Fitting a helical minibinder to a charged and oily surface

A surface that mixes arginines with leucines and alanines poses a chemical problem: a binder must cover the nonpolar patches without stranding the charges beside them. The target here is a TetR transcriptional regulator CgmR-like C-terminal domain-containing protein from Stenotrophomonas, and the binder has 78 residues. All structures and binding effects below are computed predictions, not experimental findings.

Target sequence: MSRPFPLLSTTEPANVPALASALTEFDRAVQALIAQDPDAYGRFSRAYVTAIFRACLLPPEPGAGTPRGRPDPEVAQALKQWIQAQLQLHPGEGDDHRLTAARRAAHGFWLQSMACPIDGDGQPRAARLLEGLLALTRPL

Starting binder: VTEDDIIEVVYEASIVFERIEDEGKLTPETRRRLHRIMRKFKRFASDLDEEMRRRFRRFLIELMEMMRRFLKRMERNR

Predicted starting complex, target first:
């Protein structure tokens, strides 16, 4: 699967059809993870966190160039709007402090991956971060 | 150190990163807040009981190291 949120040049406006396609692919990945998850508590938040980390570990697209340090504002806004729509479909997750912390941490990881792309040496570290965030979505 | 303590400090860190993104730069205030949060991660990692240590110690250390690397990158680009 291609990286669903490709880095775009900050000197070029966002490509609206490419953004719509990337969100569609990201949504499909999240829905597949939801469908596989037997635990109703935190199901969306866990899928979102997992999908974000998996997307951040994919190689950058050829010709992407140097990391920009922050996402295109239109990409960031579209992702925020998508998250809000999903939360309406998963009642209680939006108001849950534990699940919110996990989702926001994954968002922060995505922002950092834009500034500091993860290489092969960073993959085991990212996997441990994901494991810990997923543990936060399952109360003891 | 409880699981709720860990959740709260992770939440605090996420708020500070959102502020840095919104401001487009690392201010002295947000830099100080990140350093305080990293000290909490380090203190929590050393204060966990046996079960919590197995579950969260490496996570807290990796979070702290990720934040340290981010701060170094931002200082270079100020």
């Amino acid at each position: 699967m291609s990286r669903p949120f490709p880095l775009l040049s900050t000197t070029e406006p966002a490509n609206v059809p490419a953004l719509a396609s990337a969100l569609t692919e990201f949504d499909r990945a999240v829905q597949a993870l939801i469908a596989q998850d037997p635990d109703a508590y935190g199901r969306f938040s866990r899928a979102y966190v997992t999908a974000i980390f998996r997307a951040c570990l994919l190689p950058p697209e050829p010709g992407a160039g140097t990391p920009r340090g922050r996402p295109d504002p239109e990409v960031a806004q579209a992702l925020k709007q998508w998250i809000q729509a999903q939360l309406q479909l998963h009642p209680g997750e939006g108001d849950d402090h534990r699940l919110t912390a996990a989702r926001r941490a994954a968002h922060g990881f995505w922002l950092q991956s834009m500034a500091c792309p993860i290489d092969g040496d960073g993959q085991p570290r990212a996997a441990r971060l994901l494991e810990g965030l997923l543990a936060l979505t399952r109360p003891l | 150190v409880t699981e709720d303590d860990i959740i709260e400090v992770v939440y605090e860190a996420s708020i500070v990163f959102e502020r840095i993104e919104d401001e487009g730069k690392l201010t002295p205030e947000t830099r100080r807040r990140l350093h305080r949060i990293m000290r909490k991660f380090k203190r929590f990692a050393s204060d966990l009981d046996e079960e919590m240590r197995r579950r969260f110690r490496r996570f807290l250390i990796e979070l702290m190291e990720m934040m340290r690397r981010f701060l170094k990158r931002m200082e270079r680009n100020r």

The binder meets the target through helices 1 and 3. Each mutant is made from, and compared with, the best design so far, called the reference. Replacements are always in the binder.

The first mutant is Y11→R/F56→L. Y11 lies against target H97, T100 and A101, and F56 against target A135 and L136. Predicted binding worsens sharply, and the mutant cannot be placed reliably. Arginine may suit this already cationic site poorly, but either replacement could be responsible.

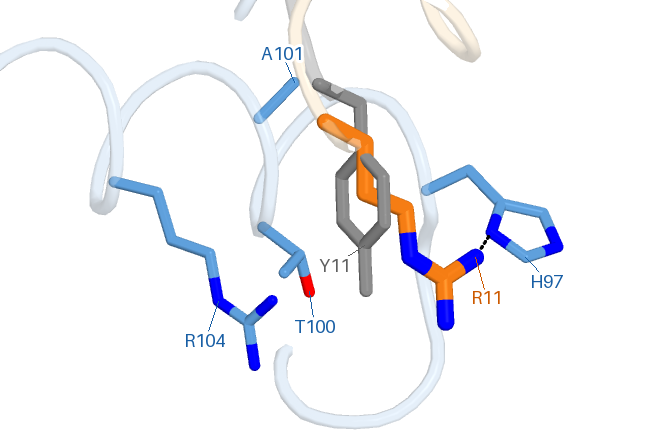
Y11→R near target H97, T100, A101 and R104, with the old side chain gray, the new one orange and target residues blue. Throughout, dashed lines are the polar contacts of just the one model drawn; the text goes by what most predictions agree on, which may be fewer bonds.

Y11→R/E18→P pairs the same arginine with a replacement at E18, which forms a salt bridge with target R104. Modelled binding is far worse than the reference's, with no dependable pose. Proline removes the charge and probably distorts helix 1, so the arginine's share remains unclear.

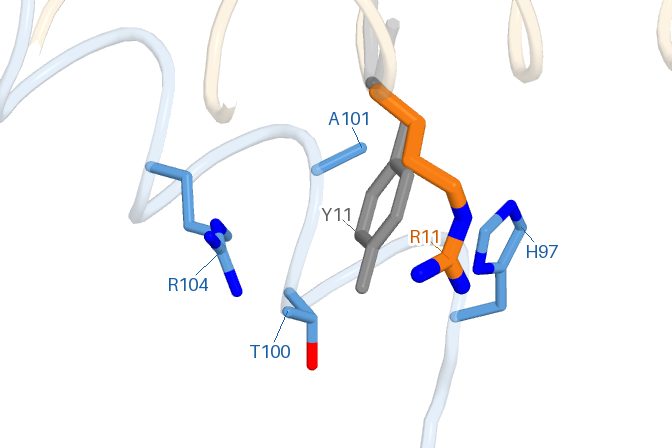
Y11→R, laid onto the reference pose, near target H97, T100, A101 and R104.

S14→A alters a helix 1 residue resting against target R104. This variant is predicted to be much the stronger binder and becomes the reference. A14 keeps the contact, while binder Y11 gains a hydrogen bond to R104 and binder I15 and E18 settle against it. Alanine favors helices and has no hydroxyl to bury, which plausibly allows a snugger fit.

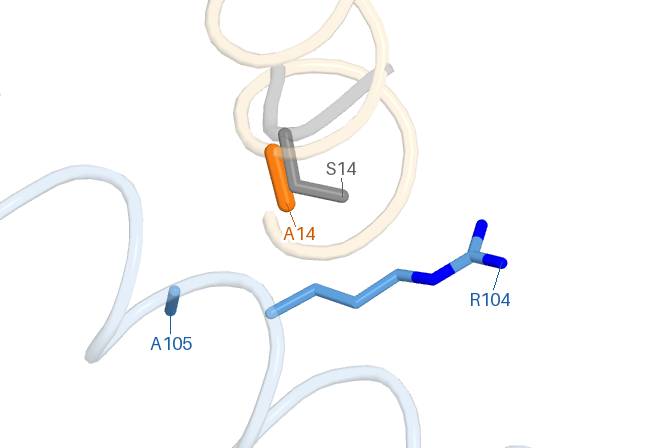
S14→A beside target R104 and A105.

In Y11→L/F70→Y, the outgoing Y11 touches target T100 and A101 and hydrogen-bonds to R104, while F70, on helix 3, touches target Q112 and A115. The mutant outperforms the reference in the prediction and takes its place. L11 lies against A101 and R104, Y70 also reaches target C116, and the backbone of binder G24 hydrogen-bonds to target R70. The Y11 hydrogen bond seems dispensable, though the credit cannot be divided.

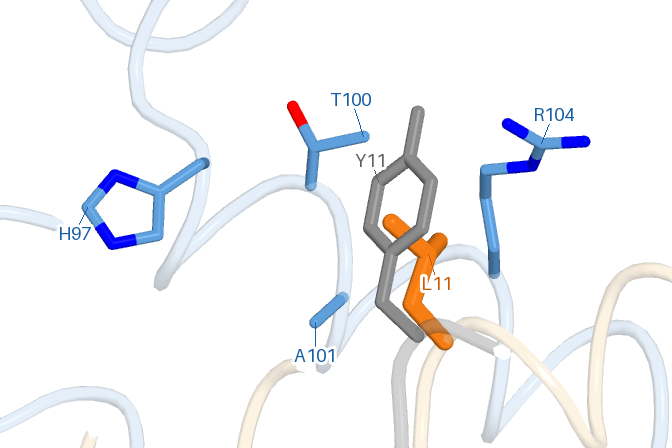
Y11→L among target H97, T100, A101 and R104.

R58→N/E65→Y changes two helix 3 residues: R58 presses against the like-charged target R128, and E65 against target R125. Predicted binding holds steady, so the reference stays. N58 makes no lasting contact and Y65 still meets R125. Any relief from repulsion may be offset by the lost contact.

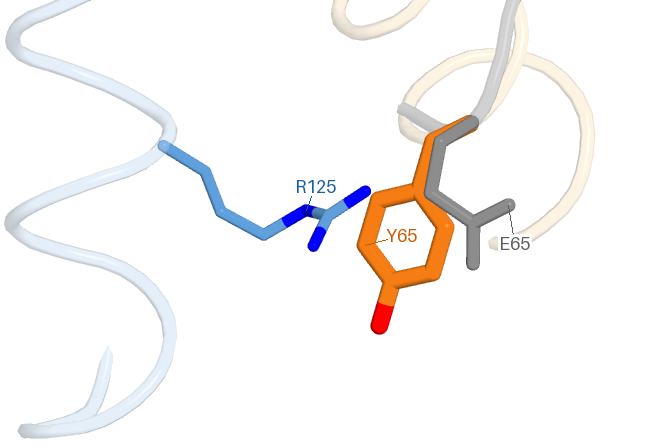
E65→Y beside target R125.

L11→F/A14→P acts where L11 touches target A101 and R104, and A14 touches R104. Computed binding falls far below the reference's, and no trustworthy pose emerges. Proline within helix 1 is the likelier culprit because it interrupts backbone hydrogen bonding, although the larger ring may contribute.

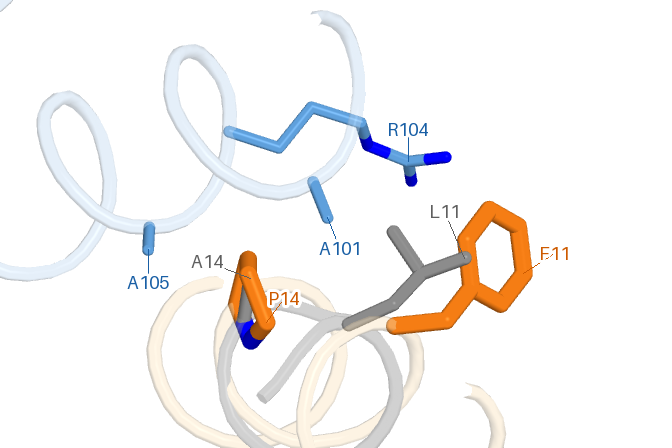
L11→F/A14→P, laid onto the reference pose, near target A101, R104 and A105.

E18→D/E62→F changes two acids. E18 pairs with target R104, while E62 pairs with target R128 and touches R125 and L129. The variant is predicted to be much the weaker binder, and its position is uncertain. Aspartate keeps its charge, so suspicion falls mainly on the loss of an acid between two arginines.

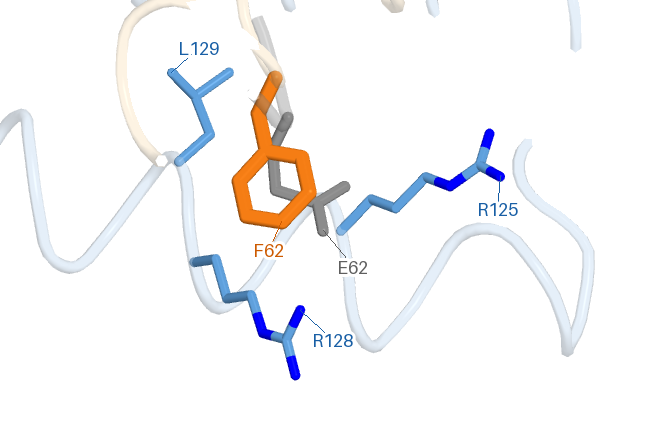
E62→F near target R125, R128 and L129.

L11→S/E62→K revisits that glutamate, along with the leucine covering target A101 and R104. The mutant greatly underperforms the reference in the model and finds no reliable placement. Serine gives up nonpolar surface and lysine brings positive charge toward arginines, so both could hurt.

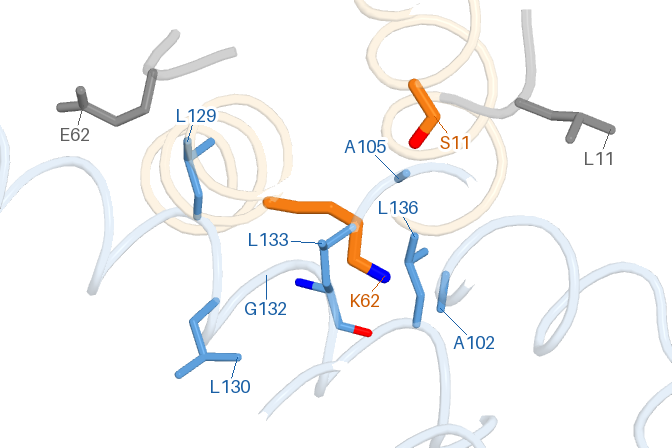
L11→S/E62→K, laid onto the reference pose, with target residues including A102, A105, L129 and L133.

L63→I reshapes a helix 3 side chain touching target L129. Predicted binding is unchanged, and the reference stays. I63 keeps the contact, suggesting that either branching pattern suits this nonpolar spot.

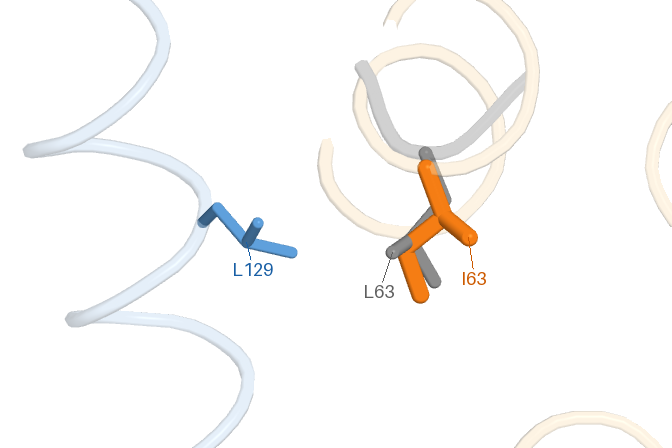
L63→I beside target L129.

F56→Y/F59→L changes two rings on helix 3, F56 against target L136 and F59 against target L129, G132 and L133. Modelled binding is better than the reference's, and this mutant becomes the new reference. Y56 keeps L136 and adds a hydrogen bond to target R98, while L59 covers G132, L133 and L136. The hydroxyl, the smaller aliphatic side chain or both may explain the gain.

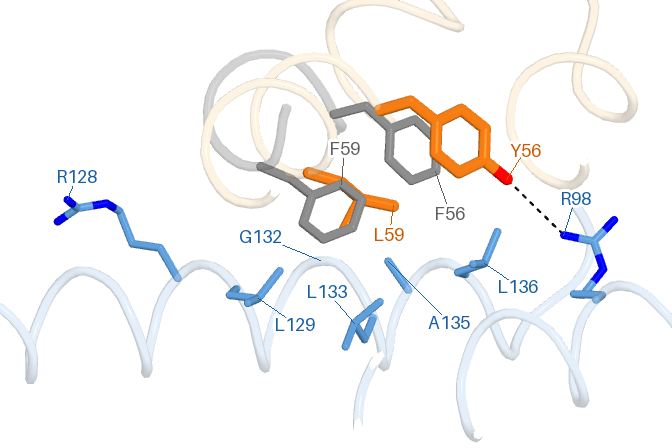
F56→Y/F59→L with target residues including R98, G132, L133 and L136.

E18→L, on its own, replaces the salt-bridge partner of target R104. The variant is expected to bind far more weakly and has no convincing pose. Leucine is comfortable in helices, so the missing carboxylate is the likely cause.

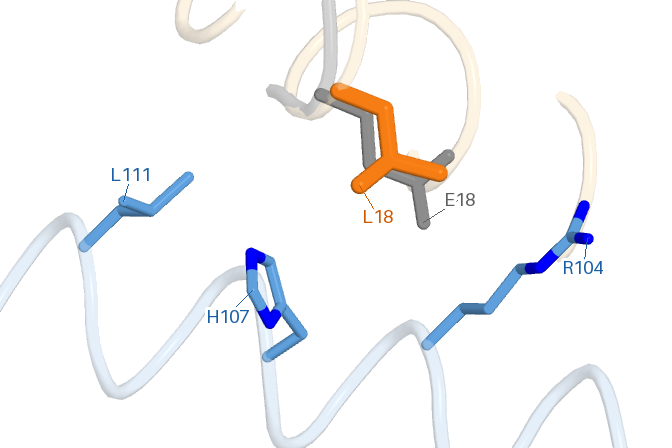
E18→L near target R104, H107 and L111.

F17→L/Y70→L exchanges F17, on helix 1 against target G108, and Y70, against target Q112 and A115. The mutant performs far below the reference in the prediction. Neither leucine holds a contact, and the binder also loses the hydrogen bond from E21 to target H107 and the salt bridge from E62 to target R125. Rings may be needed to reach the target here, though neither position is tested alone.

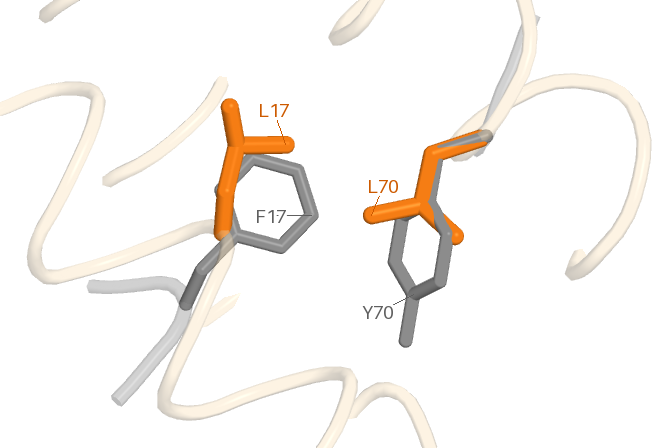
F17→L/Y70→L, with the old binder laid onto the new pose and no target residue close enough to draw.

D22→E lengthens a helix 1 acid paired with target K80. Predicted binding stays level, and the reference is kept. E22 has no persistent contact, so this salt bridge apparently contributes little.

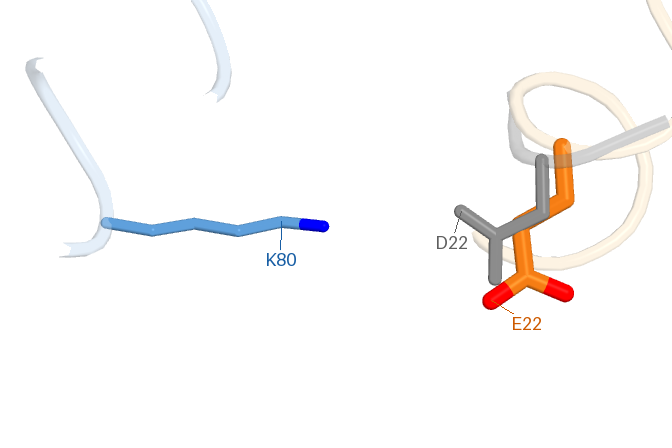
D22→E near target K80.

E18→D/R69→Q shortens the partner of target R104 and neutralizes a helix 3 arginine that only grazes target Q112, C116 and R125. Computed binding is worse than the reference's. D18 retains the salt bridge, and Q69 still brushes Q112 and C116. These contacts do not explain the decline.

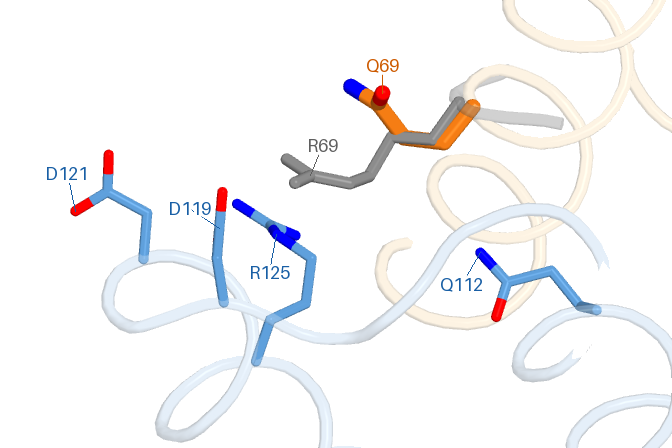
R69→Q near target Q112, D119, D121 and R125.

L59→F/R73→L restores the ring where L59 covers target G132, L133 and L136. It also replaces R73, which touches target A115 and C116 and hydrogen-bonds to the A115 backbone. This variant is predicted to be the weaker binder. F59 trades L136 for L129, L73 keeps only C116, and binder Y56 loses its bond to target R98. Either the ring's bulk or the loss of arginine's hydrogen bond could account for it.

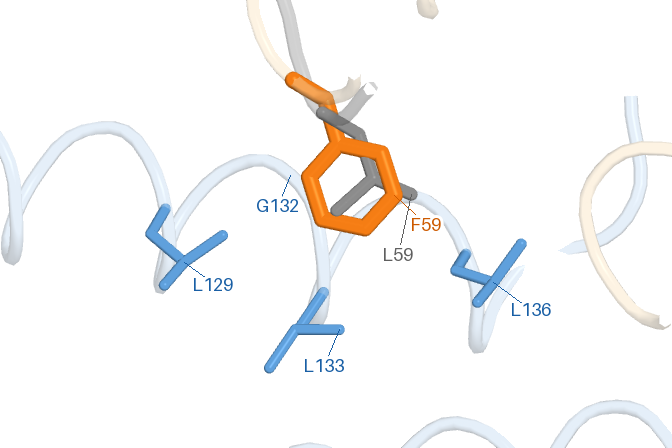
L59→F among target L129, G132, L133 and L136.

E18→N/E65→A removes the acids that pair with target R104 and touch target R125, respectively. The mutant underperforms the reference in the model. A65 still meets R125, but N18 merely skims R104 and H107. The lost salt bridge is the probable cause, since a neutral amide cannot balance arginine's charge.

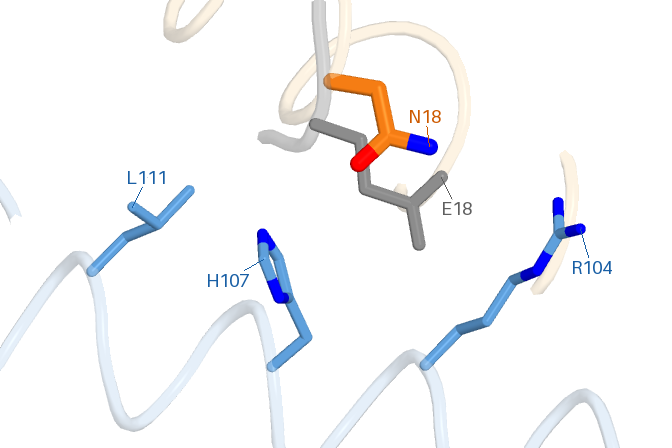
E18→N near target R104, H107 and L111.

L11→F/R58→Y puts rings in place of L11, now against target T100 and A101, and R58, against target R128. Predicted binding worsens. F11 additionally reaches target H97 and R104, but Y58 has no stable contact, binder Y56 loses target R98, and binder L59 loses target L136. The bulkier F11 may disturb helix 3, so extra local contact need not mean a better fit.

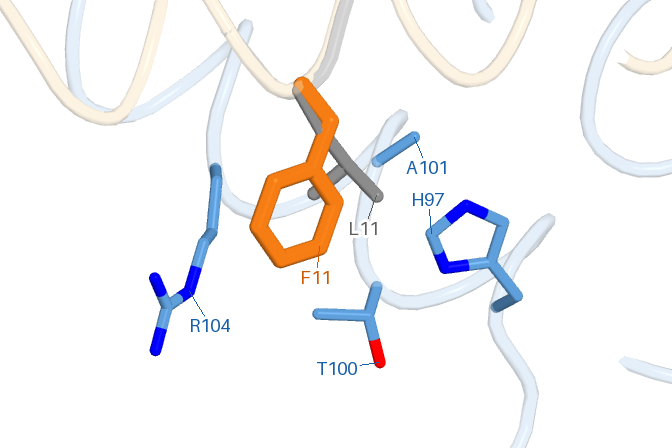
L11→F among target H97, T100, A101 and R104.

I7→V trims a helix 1 residue touching target H97 and R98. Modelled binding is on par with that of the reference, which stays. V7 keeps both contacts, so the extra carbon seems unnecessary.

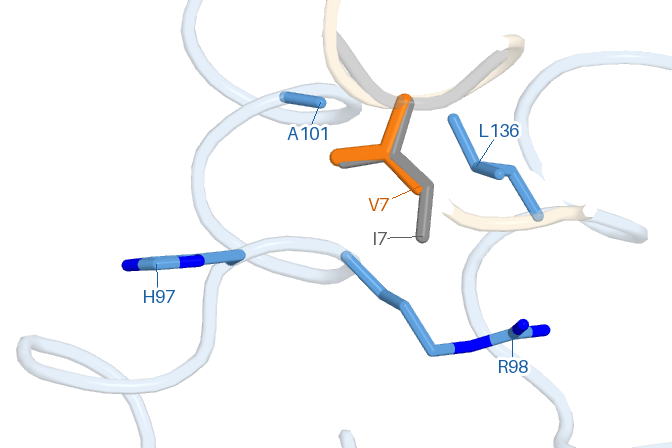
I7→V near target H97, R98, A101 and L136.

I15→E/E18→D changes I15, which scarcely meets target R104, and E18, its salt-bridge partner. The variant is predicted to be neither stronger nor weaker, and the reference stands. D18 keeps the bridge while E15 stays marginal. Aspartate can therefore serve at 18, although the added acid nearby might be compensating for its shorter reach.

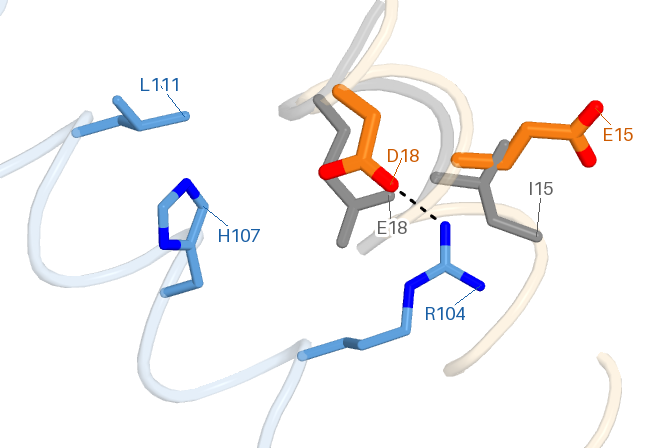
I15→E/E18→D near target R104, H107 and L111.

The best design overall carries Y11→L/S14→A/F56→Y/F59→L/F70→Y. It is predicted to bind far better than the starting binder, with a confidently modelled interface.

Final binder: VTEDDIIEVVLEAAIVFERIEDEGKLTPETRRRLHRIMRKFKRFASDLDEEMRRRYRRLLIELMEMMRRYLKRMERNR

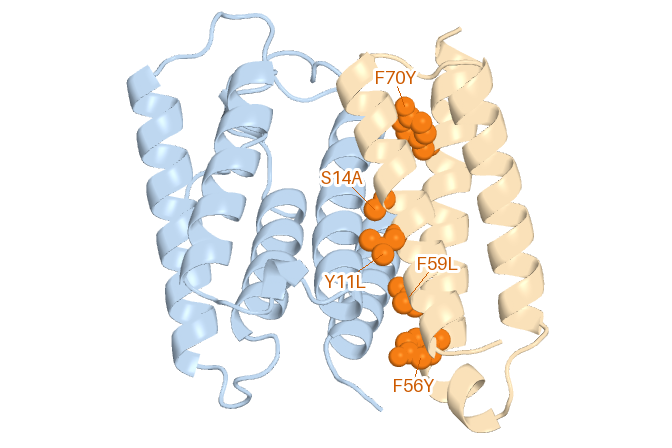
The final complex, with the target pale blue, the binder pale orange and the side chains that differ from the start as orange spheres.

On helix 1, the predictions favor a close fit around target R104, with alanine at binder position 14 and an acid at 18. Both preferences rest on single replacements. Evidence from paired replacements points to leucine at 11, over target T100 and A101, and a ring at 17, over target G108.

On helix 3, also judging from pairs, they favor tyrosine at 56 to reach target R98, leucine at 59 against target G132, L133 and L136, and glutamate at 62 between target R125 and R128. Tyrosine at 70 and arginine at 73 appear to suit the target patch around A115. Binder positions 7, 22 and 63 tolerate conservative changes.

The predictions argue against removing the negative charge at 18 or 62, placing proline within helix 1, and shrinking the rings at 17 and 70 together. Arginine, serine and phenylalanine at 11 also appear only in mutants predicted to bind worse, though always alongside another replacement.